Student: What is the target, and where does the binder sit?

Tutor: It is the ribonuclease VapC, from the Terrabacteria group. An 82-residue minibinder lies across its helices and loops, on a surface that mixes nonpolar and charged residues. All structures and outcomes here are computed, not measured.

Student: The target sequence is: MKLVDANVLLYAVDRGAEHHRVAKAWLDAAIAGPETVLMPWVSLLAFVRLVTHPSVYEHPLQVGQALDVVDGWLAAAAVVAPEPDARHAARLRELLDATGRGGNLVNDAHLAALALAHRASVVTFHSDFGRFPGVTWERPD

The starting binder, our first parent sequence, is: MPREFTPEFEEAFREFLRAMGLSEEDVDEIVERVKAEGGASAALDEILNLMINVDDDEELKAFRDFMKEEAGDLNFYIVYAN

In silico complex, binder last:
């Protein structure tokens, strides 16, 4: 299973991003492929918030356009939006205690905890996931 | 404009990370990782990931302005075809 970080989603729709071609190609192939693609709501909400944000993008999407993109992803047979299970808070505690930090790492620890629960690899351009014990991660190529 | 990880860019990047409220330990760790992974390109990835975790409009604009001014990256916009 592959669990998708928000930066992959953002690069996939941003034709101006350096990683656009790689992110879009990976995402299109993954969605059409046989392996389950986990798109957690923390990643989907970050995507919607940023692509609609006039302080981030010069020509942002309207909310309806951003949600149409999300609908398209969730309609794919391979795509599942995972939910935290009853052990999620315990996993978060273990991951954040191991780093000794909170703040900006909390959302990454949330993704890491979801990945552990599903035995998934985190797909991201952000290598900081190496700090979370037992979490595997990979960059789209 | 070429995107190089010069000493000048590194200092600006460190100052920006400090202004975002990151501890010196976090700043050093991020800079070490960025240098190991590809310099300026990896710094842009890091900045996007920090933006993902910010819900203040003025801070998000500051991230975008840093990207445009210091990194020379003018490609952070959606050219999504209708």
């Amino acid at each position: 299973m592959k669990l998708v970080d928000a930066n992959v989603l953002l690069y996939a729709v941003d034709r101006g991003a350096e990683h656009h071609r790689v992110a879009k190609a990976w995402l299109d192939a993954a969605i059409a492929g046989p392996e389950t693609v986990l798109m957690p709501w923390v990643s989907l909400l970050a995507f919607v918030r940023l692509v609609t944000h006039p302080s981030v993008y010069e020509h942002p999407l309207q909310v309806g356009q951003a949600l149409d993109v999300v609908d398209g992803w969730l309609a794919a047979a391979a795509v599942v939006a995972p939910e935290p299970d009853a052990r999620h808070a315990a996993r978060l505690r273990e991951l954040l205690d191991a780093t000794g930090r909170g703040g900006n790492l909390v959302n990454d620890a949330h993704l890491a905890a979801l990945a552990l629960a599903h035995r998934a690899s985190v797909v991201t351009f952000h290598s900081d996931f190496g700090r979370f014990p037992g979490v595997t991660w990979e960059r789209p190529d | 404009m070429p995107r190089e990880f010069t000493p000048e860019f590194e200092e600006a990047f460190r100052e920006f990370l400090r202004a975002m409220g990151l501890s010196e330990e976090d700043v050093d760790e991020i800079v070490e990782r960025v240098k190991a992974e590809g310099g300026a390109s990896a710094a842009l990835d890091e900045i996007l990931n920090l933006m993902i975790n910010v819900d203040d409009d003025e801070e998000l604009k500051a991230f975008r302005d840093f990207m445009k001014e210091e990194a020379g990256d003018l490609n952070f916009y959606i050219v999504y075809a209708n």

In binder helix 3, Asn49 hydrogen-bonds to target Asn7 and rests on His126. With Asn49His alone, would predicted binding remain the same?

Tutor: Yes, about the same. The histidine still meets target His126 but bonds to Asp108 instead, apparently an even trade. The parent sequence stays, as it does unless a variant improves on it.

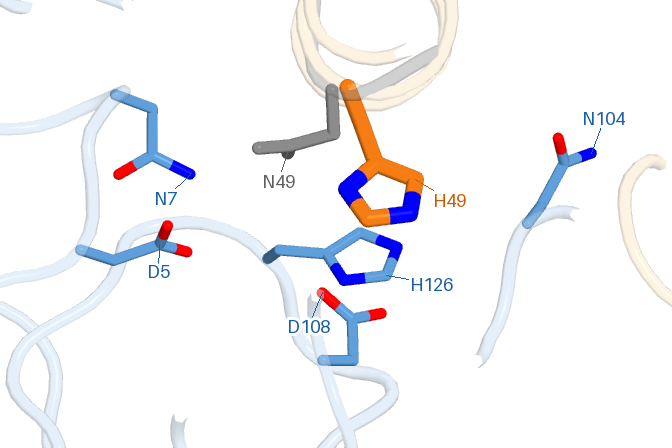
Asn49His near target Asn7, Asp108 and His126, with the old side chain gray, the new one orange and target residues blue. These views use one predicted model apiece and draw its polar contacts as dashes; the discussion ignores those that don't recur across predictions.

Student: Binder Ile52, in helix 3, touches target Ala6, Asn7, Leu10 and Leu50, while Tyr80, in the terminal loop, touches target Leu61. Is Ile52Leu + Tyr80Lys predicted to be enhancing, neutral or detrimental?

Tutor: Neutral. Leu52 exchanges target Leu10 for Ala46 and keeps a backbone bond to Arg49, while Lys80 has no stable partner. The nonpolar patch seems to accept either isomer.

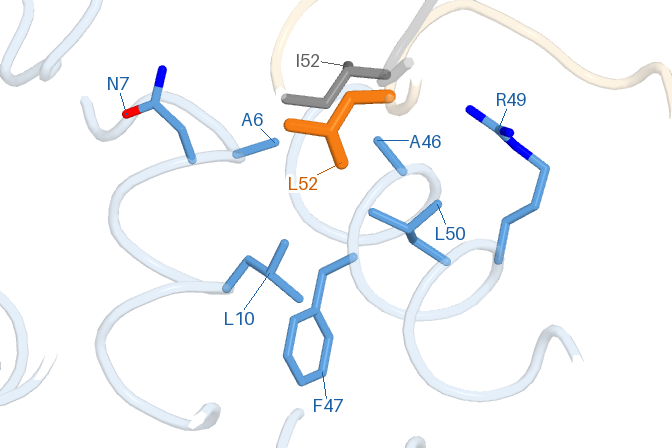
Ile52Leu among target Ala6, Asn7, Leu10, Ala46 and Leu50.

Student: Binder Asp26, in helix 2, forms a salt bridge with target Arg101, and Tyr80 leans on target Leu61. Would Asp26Glu + Tyr80Glu lose grip?

Tutor: No, its modelled grip holds about level. Glu80 gains a salt bridge to target Arg15 and a backbone bond with Val13, but Glu26 only grazes Arg101. Gain and loss may cancel.

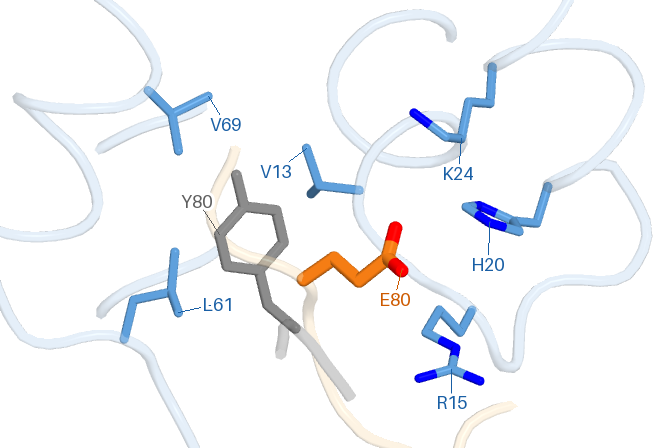
Tyr80Glu near target Val13, Arg15 and Leu61.

Student: Binder Glu25, in helix 2, skims target Arg101, and Glu46, in helix 3, hydrogen-bonds to target His126. Would binding remain the same with Glu25Tyr + Glu46Arg?

Tutor: Yes, little change is predicted. Tyr25 lies against target Arg101, and Arg46 switches to target Ser127 and a salt bridge with Asp128. These partners may merely compensate for His126.

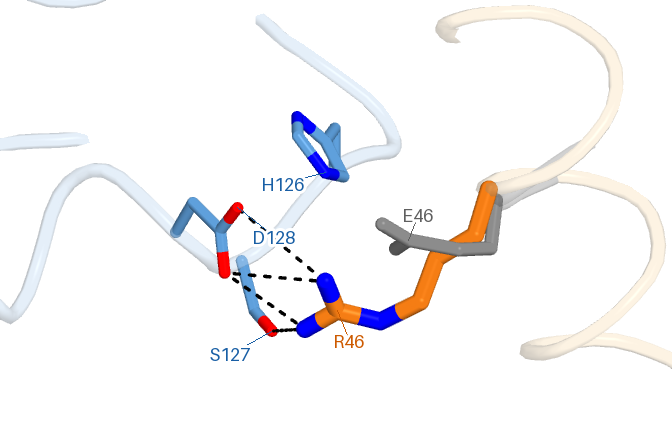
Glu46Arg beside target His126, Ser127 and Asp128.

Student: In the binder's loops, Val54 bonds through its backbone to target Arg49, and Asp73 has no lasting contact. How would you classify Val54Ser + Asp73Tyr for predicted affinity?

Tutor: Enhancing, and both replacements enter the parent sequence. Ser54 keeps the backbone bond, Tyr73 settles on target Ala17, and binder Asp45 gains a salt bridge to target Arg139. The ring may bury extra surface, but neither replacement is tested alone.

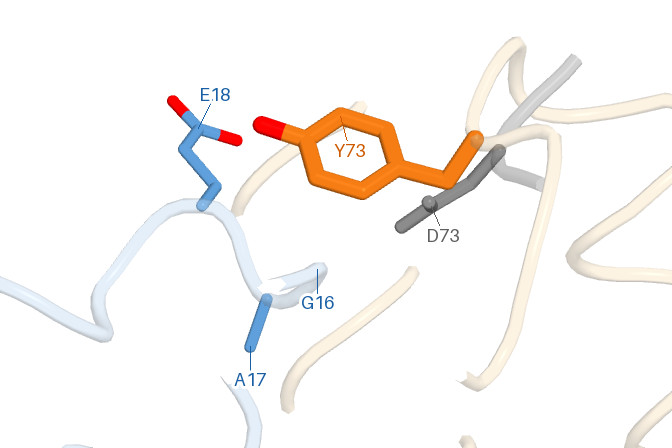
Asp73Tyr beside target Gly16, Ala17 and Glu18.

Student: Binder Asp57, in helix 4, hydrogen-bonds to target His53. Loop residue Ile78 nestles among target Val13, Val51, Tyr57 and Leu61. Would Asp57Phe + Ile78Gln lose grip?

Tutor: Yes, its predicted grip loosens. Phe57 touches target Leu50 and His53 without the hydrogen bond, and Gln78 loses hold of the pocket. A polar amide probably suits that greasy hollow poorly, though either replacement could be responsible.

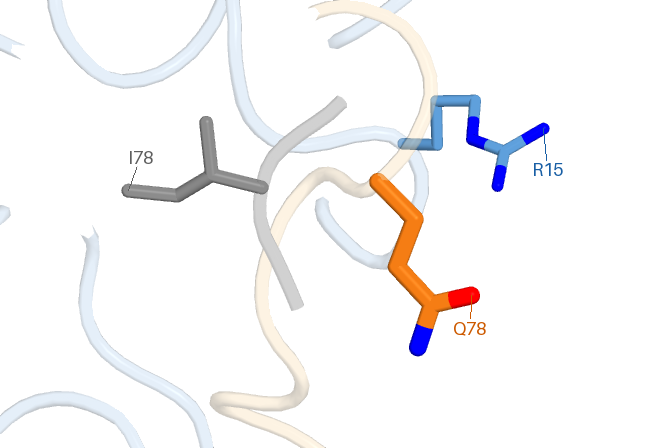
Ile78Gln near target Arg15, with the old binder laid onto the new pose.

Student: Binder Leu50, in helix 3, brushes target Asn104, and Tyr80 now just reaches target Val69. Would Leu50Val + Tyr80Lys leave binding the same?

Tutor: No, predicted binding decreases. Neither new residue holds a contact, and binder Met51 and Arg64 come away from target Val56. Since Lys80 appears in an earlier neutral variant, valine's poor fit to helices is a possible cause, though unproven.

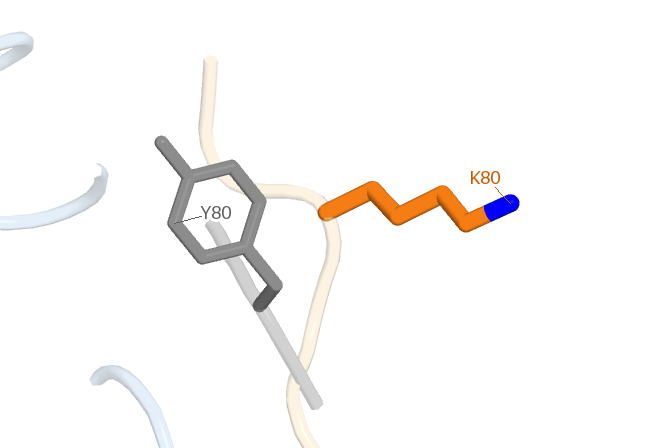
Tyr80Lys, with the old binder laid onto the new pose.

Student: Binder Lys61, in helix 4, grazes target Ser55. In the loop, Asn75 skims target Gly16, and Tyr77 skims target Asp14 through Gly16 and His59. Is Lys61Arg + Asn75Met + Tyr77Asp enhancing, neutral or detrimental?

Tutor: Enhancing, by prediction, and all three are carried forward. Arg61 hydrogen-bonds to target Ser55, Met75 covers target Tyr11 and Ala17, and Asp77 lies against target Arg15. Longer reach, nonpolar packing and complementary charge could each contribute.

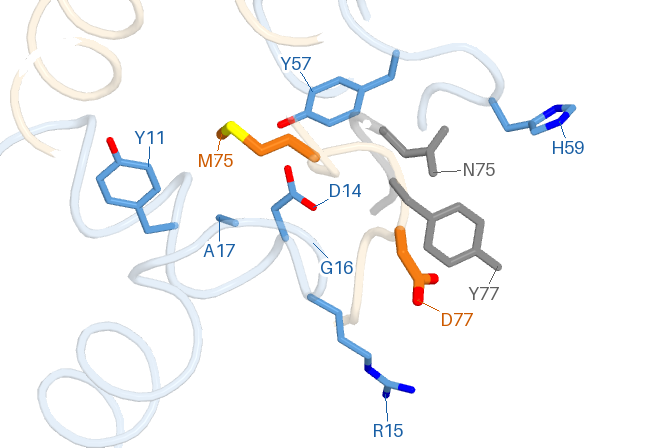
Tyr77Asp and Asn75Met near target Tyr11, Arg15 and Ala17.

Student: Binder Asn49 now rests on target His126, and Tyr80 on target Gln65 and Val69. Would Asn49Gln + Tyr80His lose grip?

Tutor: No, the computed grip is much the same. Gln49 reaches target Asn7 with a hydrogen bond, perhaps offsetting the packing that His80 gives up.

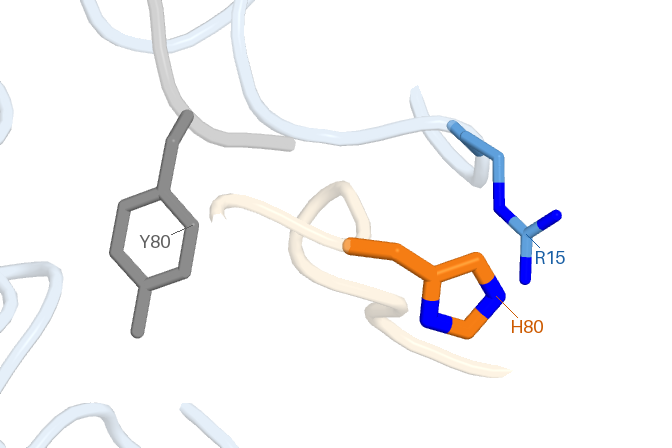
Tyr80His near target Arg15, with the old binder laid onto the new pose.

Student: Binder Asn49 still touches target His126, and loop residue Phe76 touches target Tyr57. With Asn49His + Phe76Asp, would binding remain the same?

Tutor: No, it is predicted to increase, and this becomes the parent sequence. His49 bonds to target Asp108, Asp76 lies against target Glu58, and binder Tyr73 gains a bond to target Asp14. The neutral result for His49 alone points toward Asp76 or the combination, although the parent sequence differs. Two neighbouring acids offer no obvious benefit, so the loop may be settling differently.

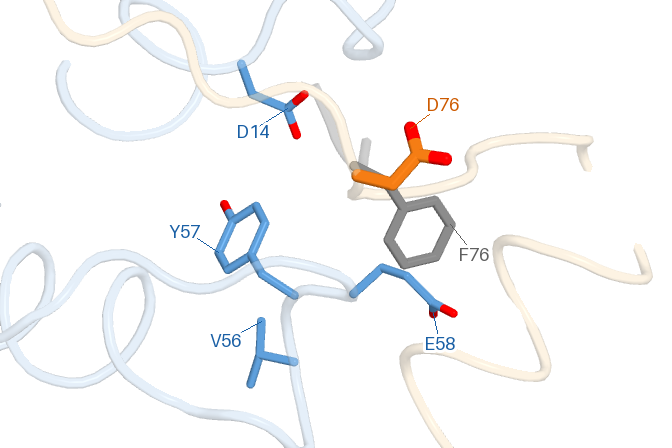
Phe76Asp near target Asp14, Tyr57 and Glu58.

Student: In helix 3, binder Ser41 hydrogen-bonds to target Glu18, while Asp45 bonds to target Tyr11 and His19 and pairs with Arg139. How would you classify Ser41Arg + Asp45Glu?

Tutor: Detrimental to predicted affinity. Arg41 gains a salt bridge to target Glu18, but Glu45 loses the Tyr11 bond, and binder Leu48 leaves target Leu10. Longer side chains may disturb a close fit, even with suitable charges.

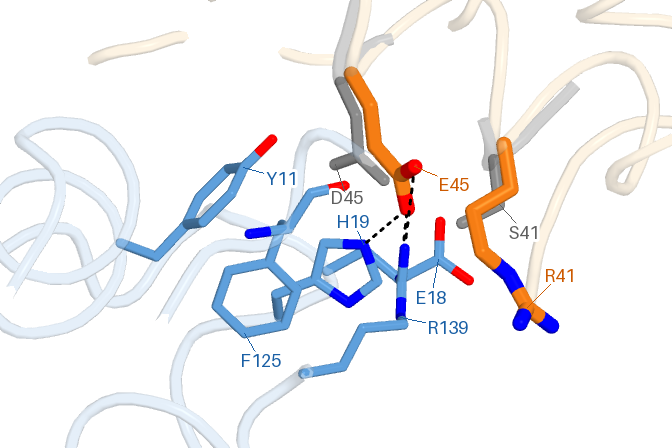
Asp45Glu and Ser41Arg near target Tyr11, Glu18, His19 and Arg139.

Student: Binder Ile78 occupies the pocket of target Val13, Val51, Tyr57 and Leu61. Would Ile78Leu lose grip?

Tutor: No, its predicted grip tightens, and the parent sequence takes it on. Leu78 keeps those neighbours and adds target Asp14, while binder Phe63 comes onto target Val56. This replacement stands alone, so it earns the credit. Branching farther from the backbone probably fits the pocket better.

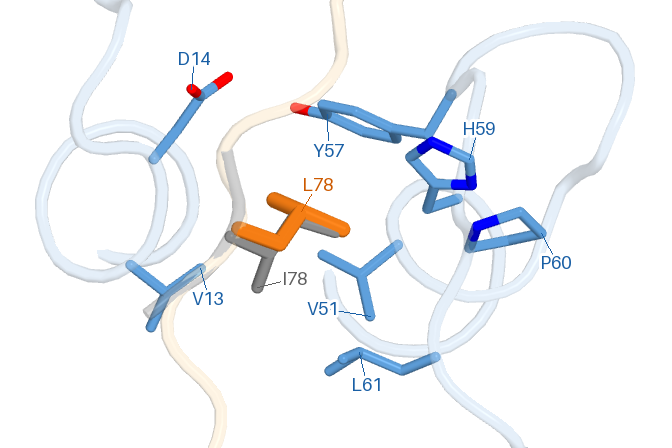
Ile78Leu among target Val13, Asp14, Val51, Tyr57 and Leu61.

Student: Binder Ala81, near the chain's end, has no regular partner on the target. Would binding remain the same with Ala81Ser?

Tutor: Yes, roughly, as modelled. Serine finds no partner either, so its hydroxyl presumably adds little.

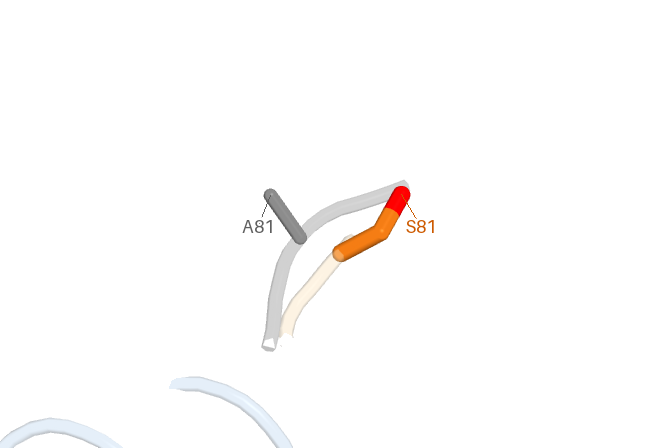
Ala81Ser, with no target residue close enough to be drawn.

Student: Binder loop residue Val79 touches target Arg15 and shares a backbone hydrogen bond with Val13. Is Val79Leu enhancing, neutral or detrimental?

Tutor: Neutral in the prediction. Leucine keeps both interactions and spreads onto target Val13, His20 and Lys24. The added surface is partly polar and may reward a larger hydrocarbon very little.

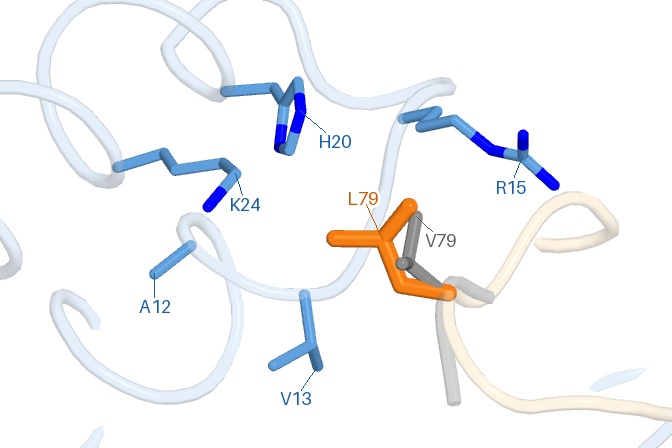
Val79Leu near target Val13, Arg15, His20 and Lys24.

Student: Binder Ala62, in helix 4, lacks a lasting contact, and Val79 still adjoins target Val13 and Arg15. Would Ala62Leu + Val79Leu lose grip?

Tutor: No, the expected grip is about unchanged. Leu79 again reaches target Lys24, while Leu62 engages nothing on the target, so its bulk seems to go unused.

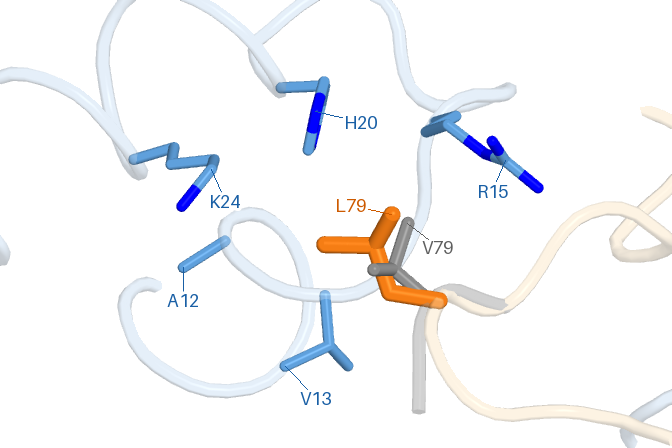
Val79Leu beside target Val13, Arg15 and Lys24.

Student: Binder loop residue Leu22 has no stable target partner, and Val79 sits as before. Tyr80 touches target Leu61 and Gln65 and hydrogen-bonds to Asp68. Would Leu22Gln + Val79Leu + Tyr80Phe bind the same?

Tutor: Yes, predicted binding is similar. Gln22 stays unengaged, and Leu79 reaches target Lys24. Phe80 loses the Asp68 bond but meets target Val69 and bonds through its backbone to Gln65, so the tyrosine hydroxyl appears dispensable here.

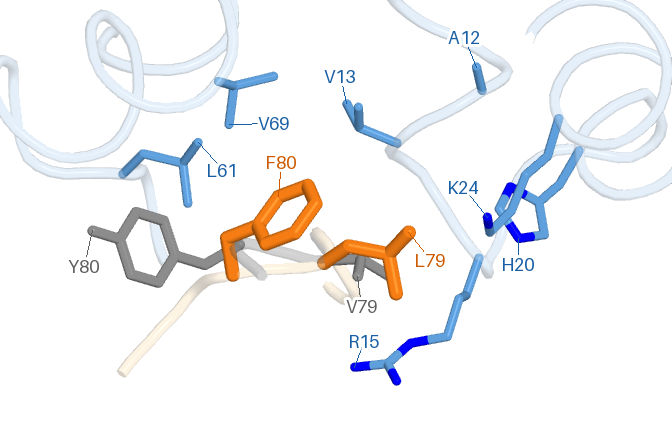
Val79Leu and Tyr80Phe near target Val13, Lys24, Leu61 and Val69.

Student: From those same contacts at binder Leu22 and Val79, how would you classify just Leu22Gln + Val79Leu?

Tutor: Neutral for computed affinity. Gln22 brushes target Asn104, and Leu79 repeats its wider packing, again without evident benefit.

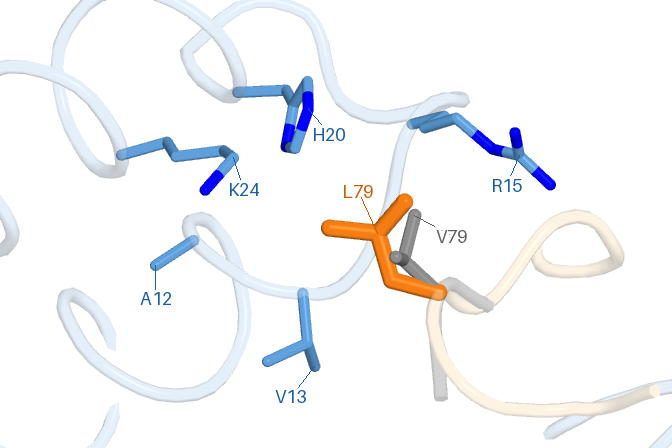
Val79Leu with target Val13, Arg15 and Lys24.

Student: Binder Arg64, in helix 4, bonds to the backbone of target Pro54, touches Val56 and forms a salt bridge with Glu58. Binder Asp76 also touches Glu58. Would Arg64Leu + Asp76Tyr lose grip?

Tutor: Yes, its predicted grip loosens greatly. Leu64 rests on target Ser55 and Val56 but can supply neither polar interaction, and Tyr76 shifts to target Gly16. Losing arginine's bonds is a plausible cause, as is restoring an aromatic ring at 76.

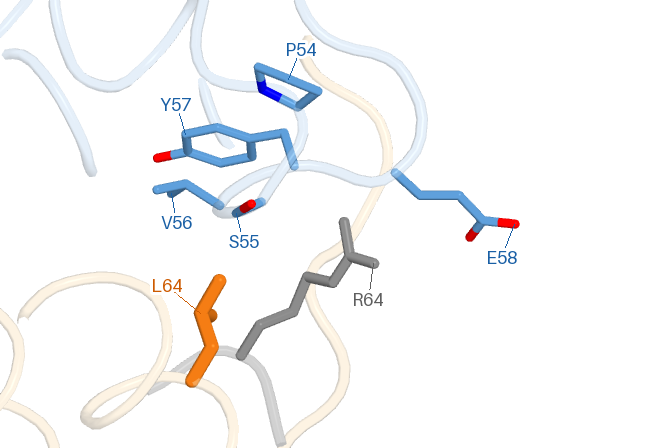
Arg64Leu near target Pro54, Ser55, Val56 and Glu58.

Student: Binder Leu60, in helix 4, lies on target His53 and Val56. Tyr73 hydrogen-bonds to target Asp14 and touches Gly16. With Leu60Ile + Tyr73Thr, would binding remain the same?

Tutor: No, predicted binding falls sharply. Ile60 keeps target His53 but trades Val56 for Ser55, and Thr73 merely skims target Gly16. Threonine is probably too short to reach Asp14, and isoleucine's branching may unsettle the helix, but their shares cannot be separated.

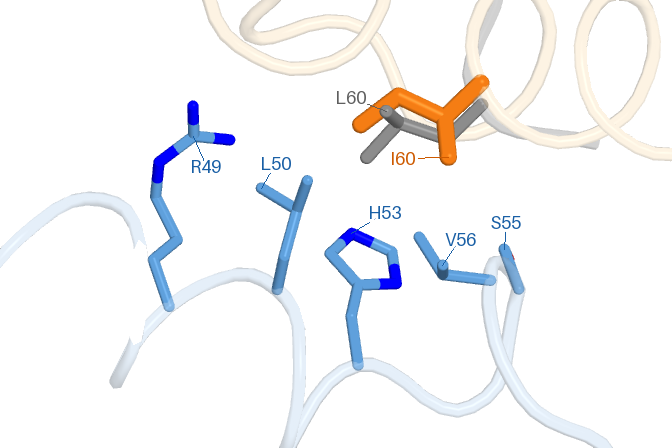
Leu60Ile near target His53, Ser55 and Val56.

Student: Which design is best overall?

Tutor: The one carrying Asn49His + Val54Ser + Lys61Arg + Asp73Tyr + Asn75Met + Phe76Asp + Tyr77Asp + Ile78Leu. It is predicted to bind far better than the start, with a confidently modelled interface.

Its sequence is: MPREFTPEFEEAFREFLRAMGLSEEDVDEIVERVKAEGGASAALDEILHLMINSDDDEELRAFRDFMKEEAGYLMDDLVYAN

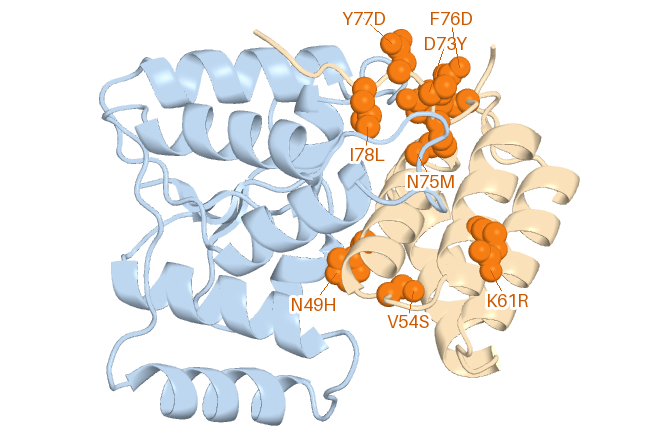
The final complex, with the target pale blue, the binder pale orange and side chains that differ from the start as orange spheres.

Student: What does this target want from a binder?

Tutor: In binder helix 3, the predictions favor aliphatic Leu48 and Ile52 against the patch around target Asn7 and Leu10. Compact polar Ser41 and Asp45 serve target Glu18, Tyr11, His19 and Arg139, while position 49 accepts several hydrogen-bonding residues. In helix 4, they favor Leu60 and Phe63 on target Val56, with Arg61 and Arg64 bonding to the target loop from Pro54 to Glu58.

Every improving variant alters the binder's terminal loop. The clearest preference there is leucine at 78, in the nonpolar pocket. With support only from combined replacements, the predictions also favor Tyr73 by target Asp14, Met75 on target Val56 and Tyr57, aspartate at 76, and Asp77 paired with target Arg15.

They disfavor variants that make 78 polar, lengthen 41 and 45, remove Arg64, shrink Tyr73, or put beta-branched residues at 50 or 60, though each warning comes from paired replacements. The changes tried at binder 22, 62, 79, 80 and 81 bring no predicted gain, even where they add contacts.